# Fitting a Minibinder to a PilZ Domain-Containing Protein

The site on this PilZ domain-containing protein from Rhodocyclales posed a problem of mixed chemistry. Its strands and loops placed acidic and basic side chains among aromatic and aliphatic ones, so a binder had to cover nonpolar surface while accommodating nearby charges.

Target sequence: MEHRLYRRRSIAISFRVYDDETGQFIGRIGDISKGGLLVYGPSRLPVDRLYRLRIDLPDDHGNPRSVKLIAKSMWSGRDTNPELFSTGFRLFELEKPDNSAALQALLSRFTVAFDEDDDH

Starting sequence of the 67-residue helical minibinder: MNADQRLIARIAEYNPAVGRLLRQDYEEIKRRYDAAGGKSAQLRIELAALYRQMELIFSRLQAQAAQ

Predicted structure:
């Protein structure tokens, strides 16, 4: 396999997640899908609770930016790392354009951070 | 090197830019942790969460390289 001439540009972001209402650090994103988030953090969260999440997402120039999503905690438990808790969120209100755009921005940045792009 | 630095280096082998940004994030948190005398529970948890995130990043890079 040869990939010398083809480089993906990657824009890594902090992936930090906060409760937008309280400012509390919830954790770091471990996985993102079209309908959910997996987050690793310091605390077990109440299950079945609706959150307004703020997710740090610096732009391509490194300027601070964040996106906001509405999510419900579907499960929360101790991670295989005993210092951490894992929480699974289901995303809500995605029919609203601002929320859909926020999710798309997050998915785009998450993919670029790991995957190849067409040009560097 | 400690485990965090070793994992960052392995990630950098797949994607140097991602490795560099993870190293910057790690060093900032580690600096604050060391400045607190290694006694900040919150900063220790932030380092653990970062390591967990790096494990998932690495796993995905490995899976993509295998395709």
């Amino acid at each position: 396999m040869e990939h010398r001439l083809y480089r993906r540009r990657s824009i890594a972001i902090s992936f930090r997640v906060y409760d937008d209402e309280t400012g509390q650090f919830i954790g770091r994103i471990g996985d993102i899908s079209k309908g959910g988030l997996l987050v690793y953090g310091p605390s077990r969260l109440p299950v079945d609770r609706l959150y307004r999440l703020r997710i740090d997402l610096p732009d391509d120039h490194g300027n601070p930016r964040s996106v906001k999503l509405i999510a419900k905690s579907m499960w929360s438990g101790r991670d295989t790392n005993p210092e951490l808790f894992s929480t699974g969120f289901r995303l809500f209100e995605l029919e609203k354009p601002d929320n859909s755009a926020a999710l798309q921005a997050l998915l785009s940045r998450f993919t670029v951070a790991f995957d190849e792009d067409d040009d560097h | 090197m400690n485990a965090d630095q070793r994992l960052i280096a392995r990630i950098a082998e797949y994607n140097p830019a991602v490795g560099r940004l993870l190293r910057q994030d790690y060093e900032e948190i580690k600096r604050r942790y060391d400045a607190a005398g290694g006694k900040s529970a919150q900063l220790r948890i932030e380092l653990a969460a970062l390591y967990r995130q790096m494990e998932l990043i690495f796993s995905r890079l490995q899976a993509q390289a295998a395709q």

All structures and all shifts in binding were computed, not measured. Each candidate was built on the current lead, initially the starting design, and compared with it. Residues belong to the binder unless labelled as the target's.

## 1. L56R

The L56R change was predicted to boost affinity for the target. On helix 3, L56 had rested against target G30 and Y40. Arginine kept both contacts and added a salt bridge to target D31, suggesting that its long stem and charged tip suited this aromatic and acidic patch. This candidate became the current lead.

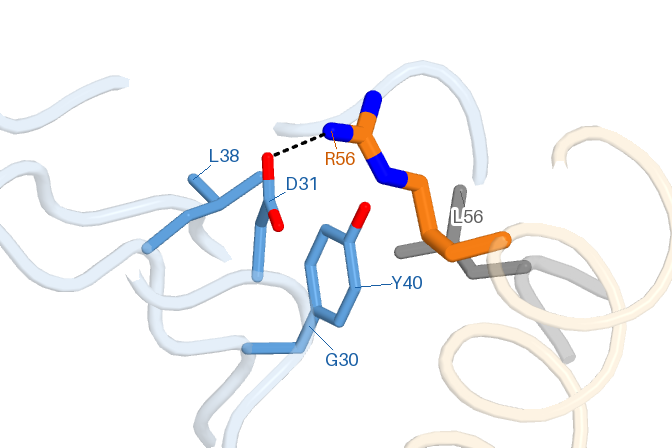
L56R beside target G30, D31, L38 and Y40, with the old side chain gray, the new one orange and target residues blue. Throughout, dashed lines are the polar contacts of just the one model drawn; the text goes by what most predictions agree on, which may be fewer bonds.

## 2. L22N+R56L

Carrying L22N+R56L, the binder was impaired in modelled binding relative to the current lead. Position 22 on helix 2 went from having no stable contact to grazing target A12. Restoring L56 removed the salt bridge to target D31, and the binder shifted. The lost bridge was a plausible cause, although the changes came together. Neither was kept.

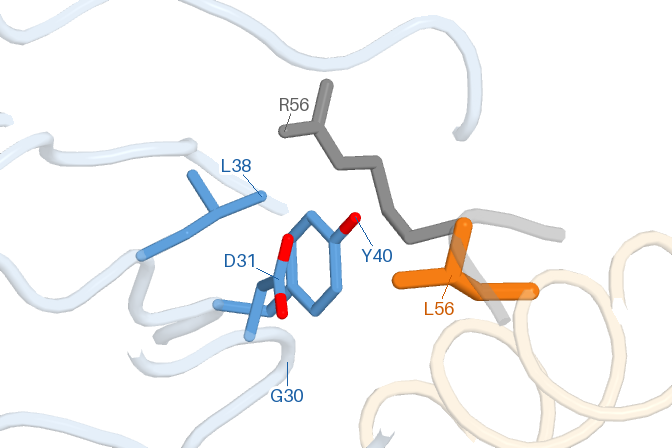
R56L with target G30, D31, L38 and Y40.

## 3. D25T

The predicted verdict on D25T was greatly improved binding. On helix 2, D25 had formed a salt bridge with target R28, which threonine only brushed. A49, L50 and Q53 also lost interactions with that arginine, while Q42 gained packing against target F25, and I45 against target G41 and L84. Giving up the charge pair may have let helix 3 settle more favorably. D25T was carried forward.

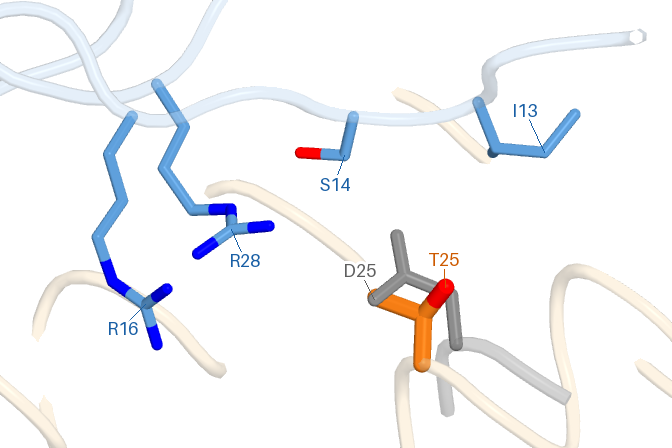
D25T near target I13, S14, R16 and R28.

## 4. A49I

A49I pushed computed binding sharply downward. On helix 3, alanine had only skimmed target R28, Y40 and L84, whereas isoleucine pressed against all three. R56 gained a hydrogen bond to the backbone of target G30 but lost target L38, and I45 lost target G41. The branched side chain probably crowded a close fit, and A49 stayed.

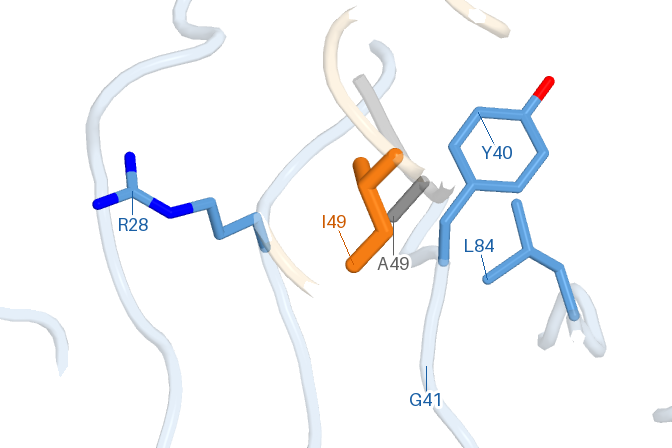
A49I among target R28, Y40, G41 and L84.

## 5. R52I+R56I

By the model's reckoning, R52I+R56I made a much weaker binder than the current lead. These helix 3 arginines had formed salt bridges with target D79 and D31, respectively, and both bridges disappeared. I52 still lay against target Y40 and L84, but I56 scarcely reached target Y40. New packing between I57 and target I11 apparently could not make up the loss. Both arginines were retained.

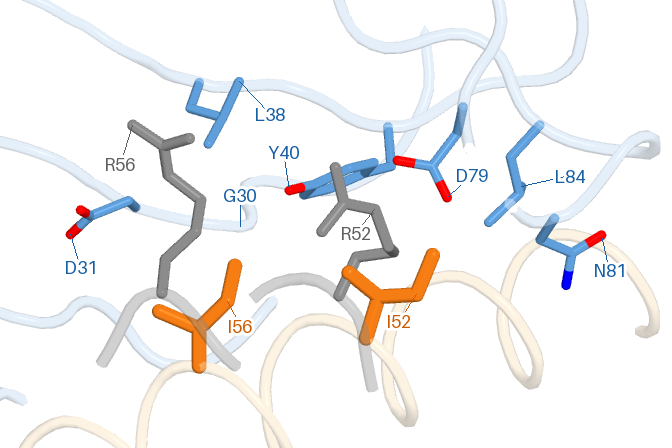
R52I+R56I with target D31, L38, Y40, D79 and L84.

## 6. L22N+Q53F

The L22N+Q53F candidate was expected to bind more strongly than the current lead. Position 22 exchanged packing against target I13 for a hydrogen bond to the backbone of target A12. On helix 3, position 53 gave up hydrogen bonds to target S14 and contact with target F110, while its new ring spread across target I11, A12, I13, S14 and G30. R60 also gained a hydrogen bond to target S10. Aromatic coverage and the new polar bonds may both have helped, and the changes were carried forward together.

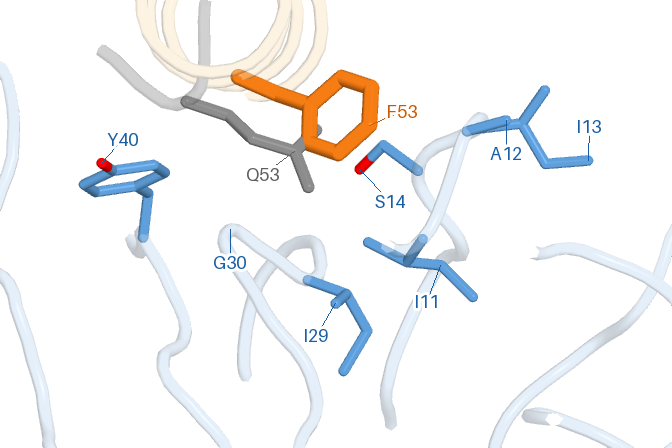
Q53F beside target I11, A12, I13, S14 and G30.

## 7. E46F

The E46F change severely compromised predicted affinity. On helix 3, E46 had lain against target F25 and formed salt bridges with target R16 and R28. Phenylalanine still touched target R16 and F25 but could form neither bridge. The binder shifted, and Q42 lost target Y18 and F25. A bulky nonpolar ring seemed ill suited to the two arginines, and it was rejected.

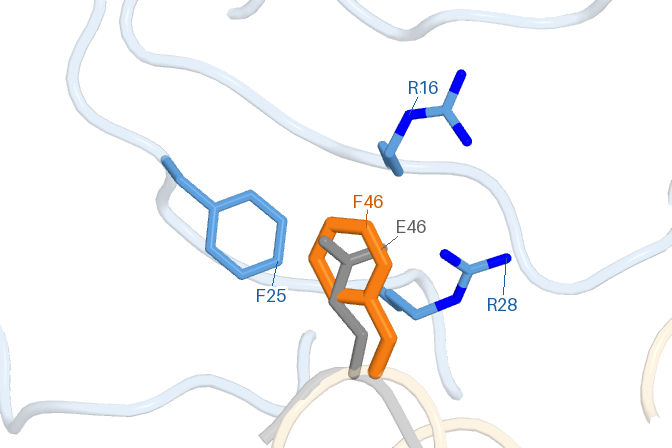
E46F with target R16, F25 and R28.

## 8. Q64A

With Q64A, the binder was essentially unchanged in modelled binding. Near the end of helix 3, Q64 had leaned on target F114, whereas alanine made no lasting contact. This peripheral interaction appeared dispensable, and the current lead stood.

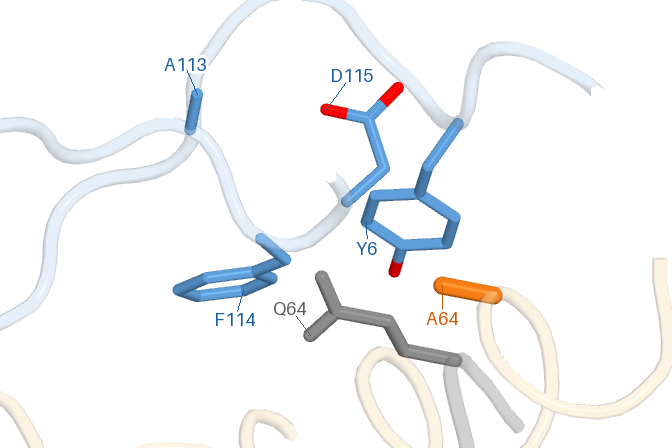
Q64A near target Y6, A113, F114 and D115.

## 9. Q42Y+F53L

For Q42Y+F53L, the computed verdict was worsened binding. On helix 3, Y42 reproduced glutamine's hydrogen bond to target Y18 and its packing against target F25, although I45 lost the latter residue. L53 kept target I13, S14 and G30 but no longer covered target I11 and A12. That smaller footprint could explain the decline, but the tyrosine might have contributed. Both changes were discarded.

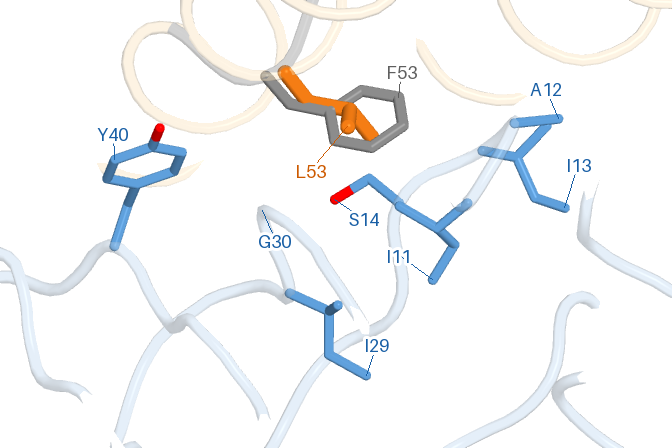
F53L beside target I11, A12, I13, S14 and G30.

## 10. L21E+E46L

L21E+E46L drove predicted binding steeply downward. On helix 2, L21 had packed against target I13, while E46 had paired with target R16 and R28. The candidate could not be placed reliably on the target, so its contacts were unknown. Adding charge at a nonpolar contact and removing it beside two arginines were both plausible liabilities. Neither change was adopted.

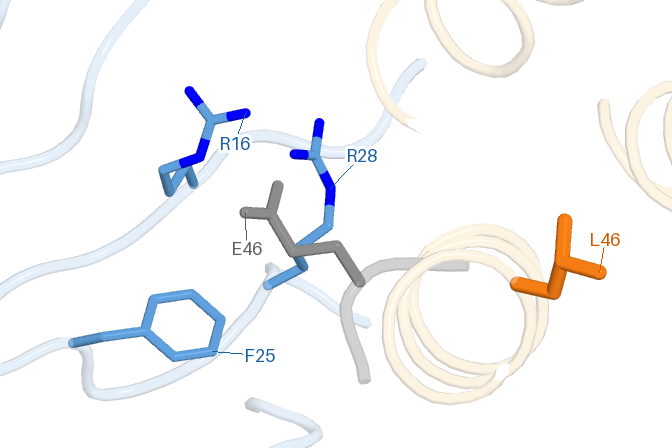
E46L with target R16, F25 and R28, the candidate overlaid on the current lead's pose.

## 11. E46Q

The model rated E46Q about as good a binder as the current lead. Glutamine lost both salt bridges but preserved packing against target R16, F25 and R28, and hydrogen-bonded to the last. Some contacts made by Q42, I45 and A49 also lapsed. Set beside the phenylalanine and leucine candidates, this suggested that polarity mattered more here than a full charge. E46 remained.

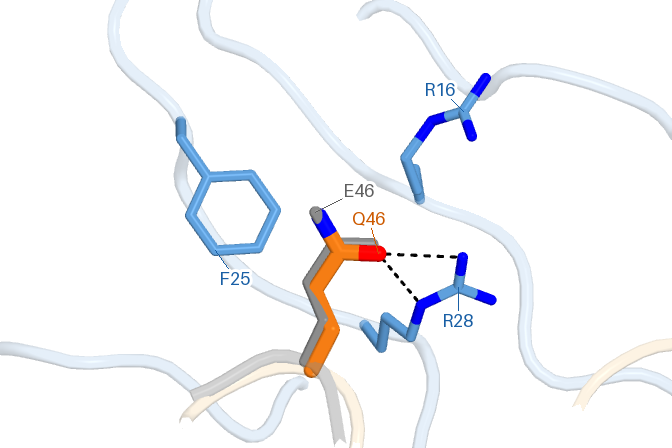
E46Q with target R16, F25 and R28.

## 12. L61F

The L61F candidate was expected to bind on par with the current lead. Either side chain at this helix 3 position rested on target F114, and Q64 gained a hydrogen bond to the backbone of target D115. The added bond brought no evident benefit, and L61 stayed.

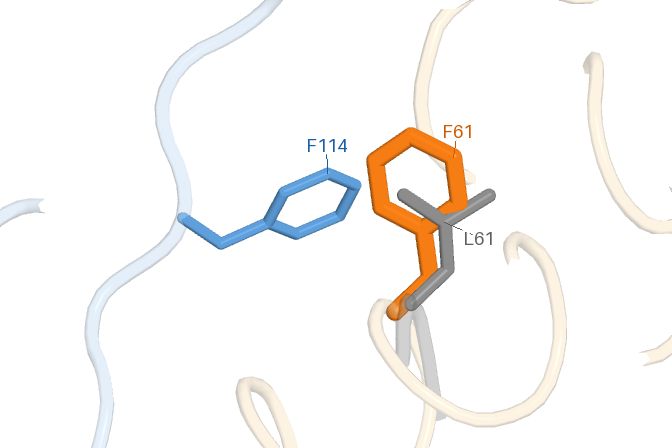
L61F beside target F114.

## 13. L61M

The L61M change left predicted affinity about the same. Flexible methionine met target F114 as leucine had, implying that several nonpolar shapes could serve here. It was not carried forward.

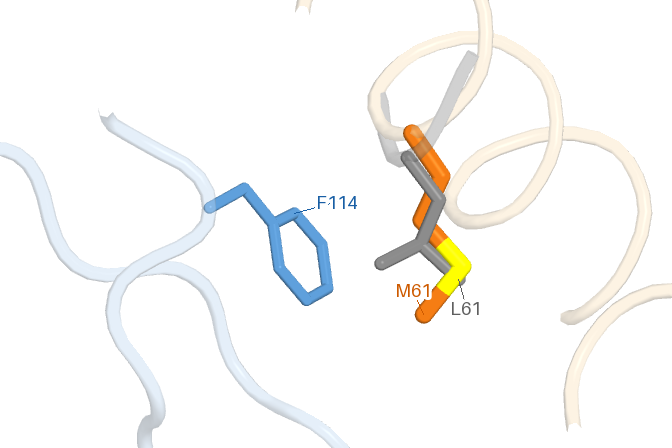
L61M beside target F114.

## 14. T25V

Carrying T25V, the binder roughly matched the current lead in computed binding. Threonine had lightly touched target S14 and R28, whereas similarly sized valine packed against target I13. The hydroxyl thus seemed unnecessary, and the earlier gain more likely came from replacing aspartate with a small, neutral residue. T25 was retained.

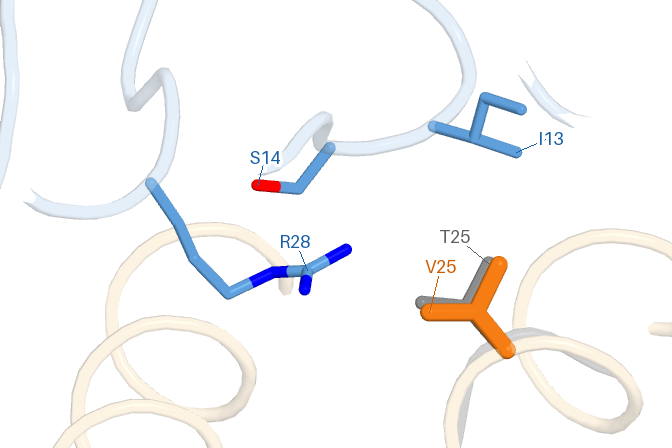
T25V near target I13, S14 and R28.

## 15. A48H+R52Q

The modelled verdict on A48H+R52Q was steady binding. On helix 3, H48 kept alanine's contact with target L84, reached target E83 and hydrogen-bonded to target N81. Q52 replaced the salt bridge to target D79 with a hydrogen bond while preserving packing against target Y40 and L84. R60 lost its bridge to target D31. Gains and losses may have cancelled, and the current lead stood.

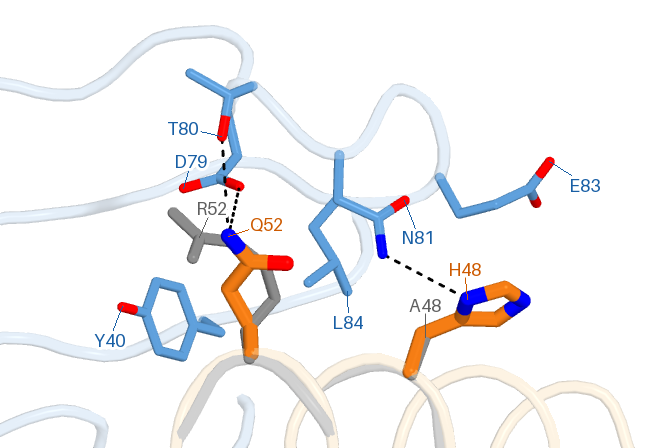
A48H+R52Q with target Y40, D79, N81, E83 and L84.

## 16. V18F+Q64M

V18F+Q64M hardly moved predicted binding. On helix 2, V18 had touched target V112, and phenylalanine added target S10, A12 and F114. M64 kept target F114 and reached target R8. A17 gained target V112, while A49 lost target R28. The contacts did not explain why this wider footprint brought no advantage. Neither change was kept.

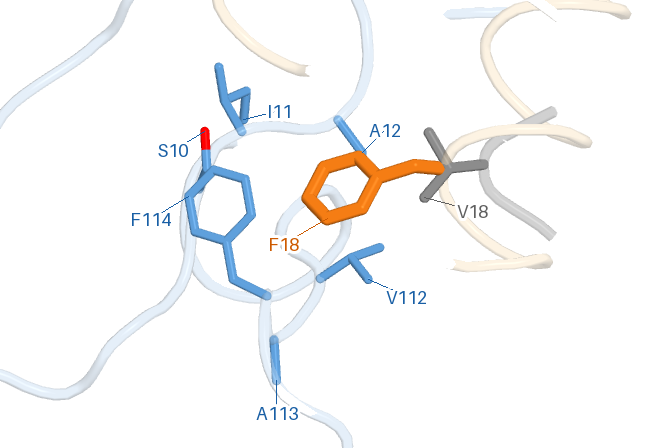
V18F among target S10, A12, V112 and F114.

## What the predictions favored

The best design was candidate 6, which carried L22N+D25T+Q53F+L56R. It was predicted to bind far better than the starting design, with a confidently modelled interface.

Final sequence: MNADQRLIARIAEYNPAVGRLNRQTYEEIKRRYDAAGGKSAQLRIELAALYRFMERIFSRLQAQAAQ

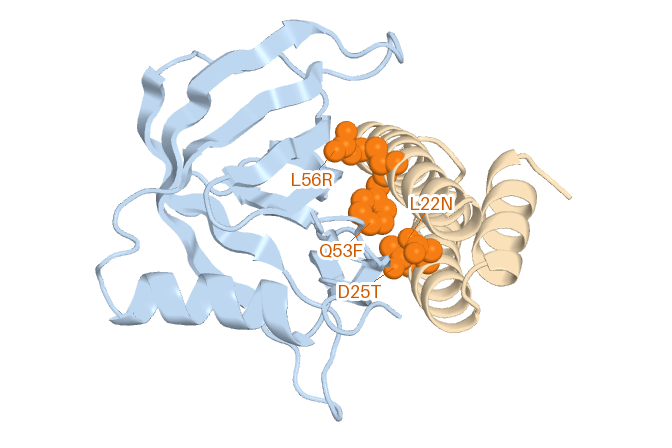
The final complex, with the target pale blue, the binder pale orange and the side chains from L22N+D25T+Q53F+L56R as orange spheres.

Helix 3 carried most of the interface. There the predictions favored arginine at 56 to pair with target D31, small alanine at 49, and glutamate or glutamine at 46 beside target R16 and R28. Phenylalanine at 53, covering target I11 through S14, and a polar residue at 52, facing target D79, were supported only by paired changes.

On helix 2, the predictions favored a small, neutral residue at 25. Nonpolar L21 and hydrogen-bonding N22 also appeared suitable, though neither was tested alone. Extra bulk at 18, 48, 61 or 64 offered no computed gain in the combinations tried.

The predictions argued against aspartate at 25, isoleucine at 49, and nonpolar replacements at 46 or 56. Neither a salt bridge nor a wider footprint guaranteed better modelled binding, since the value of each seemed to depend on how the rest of the interface settled around it.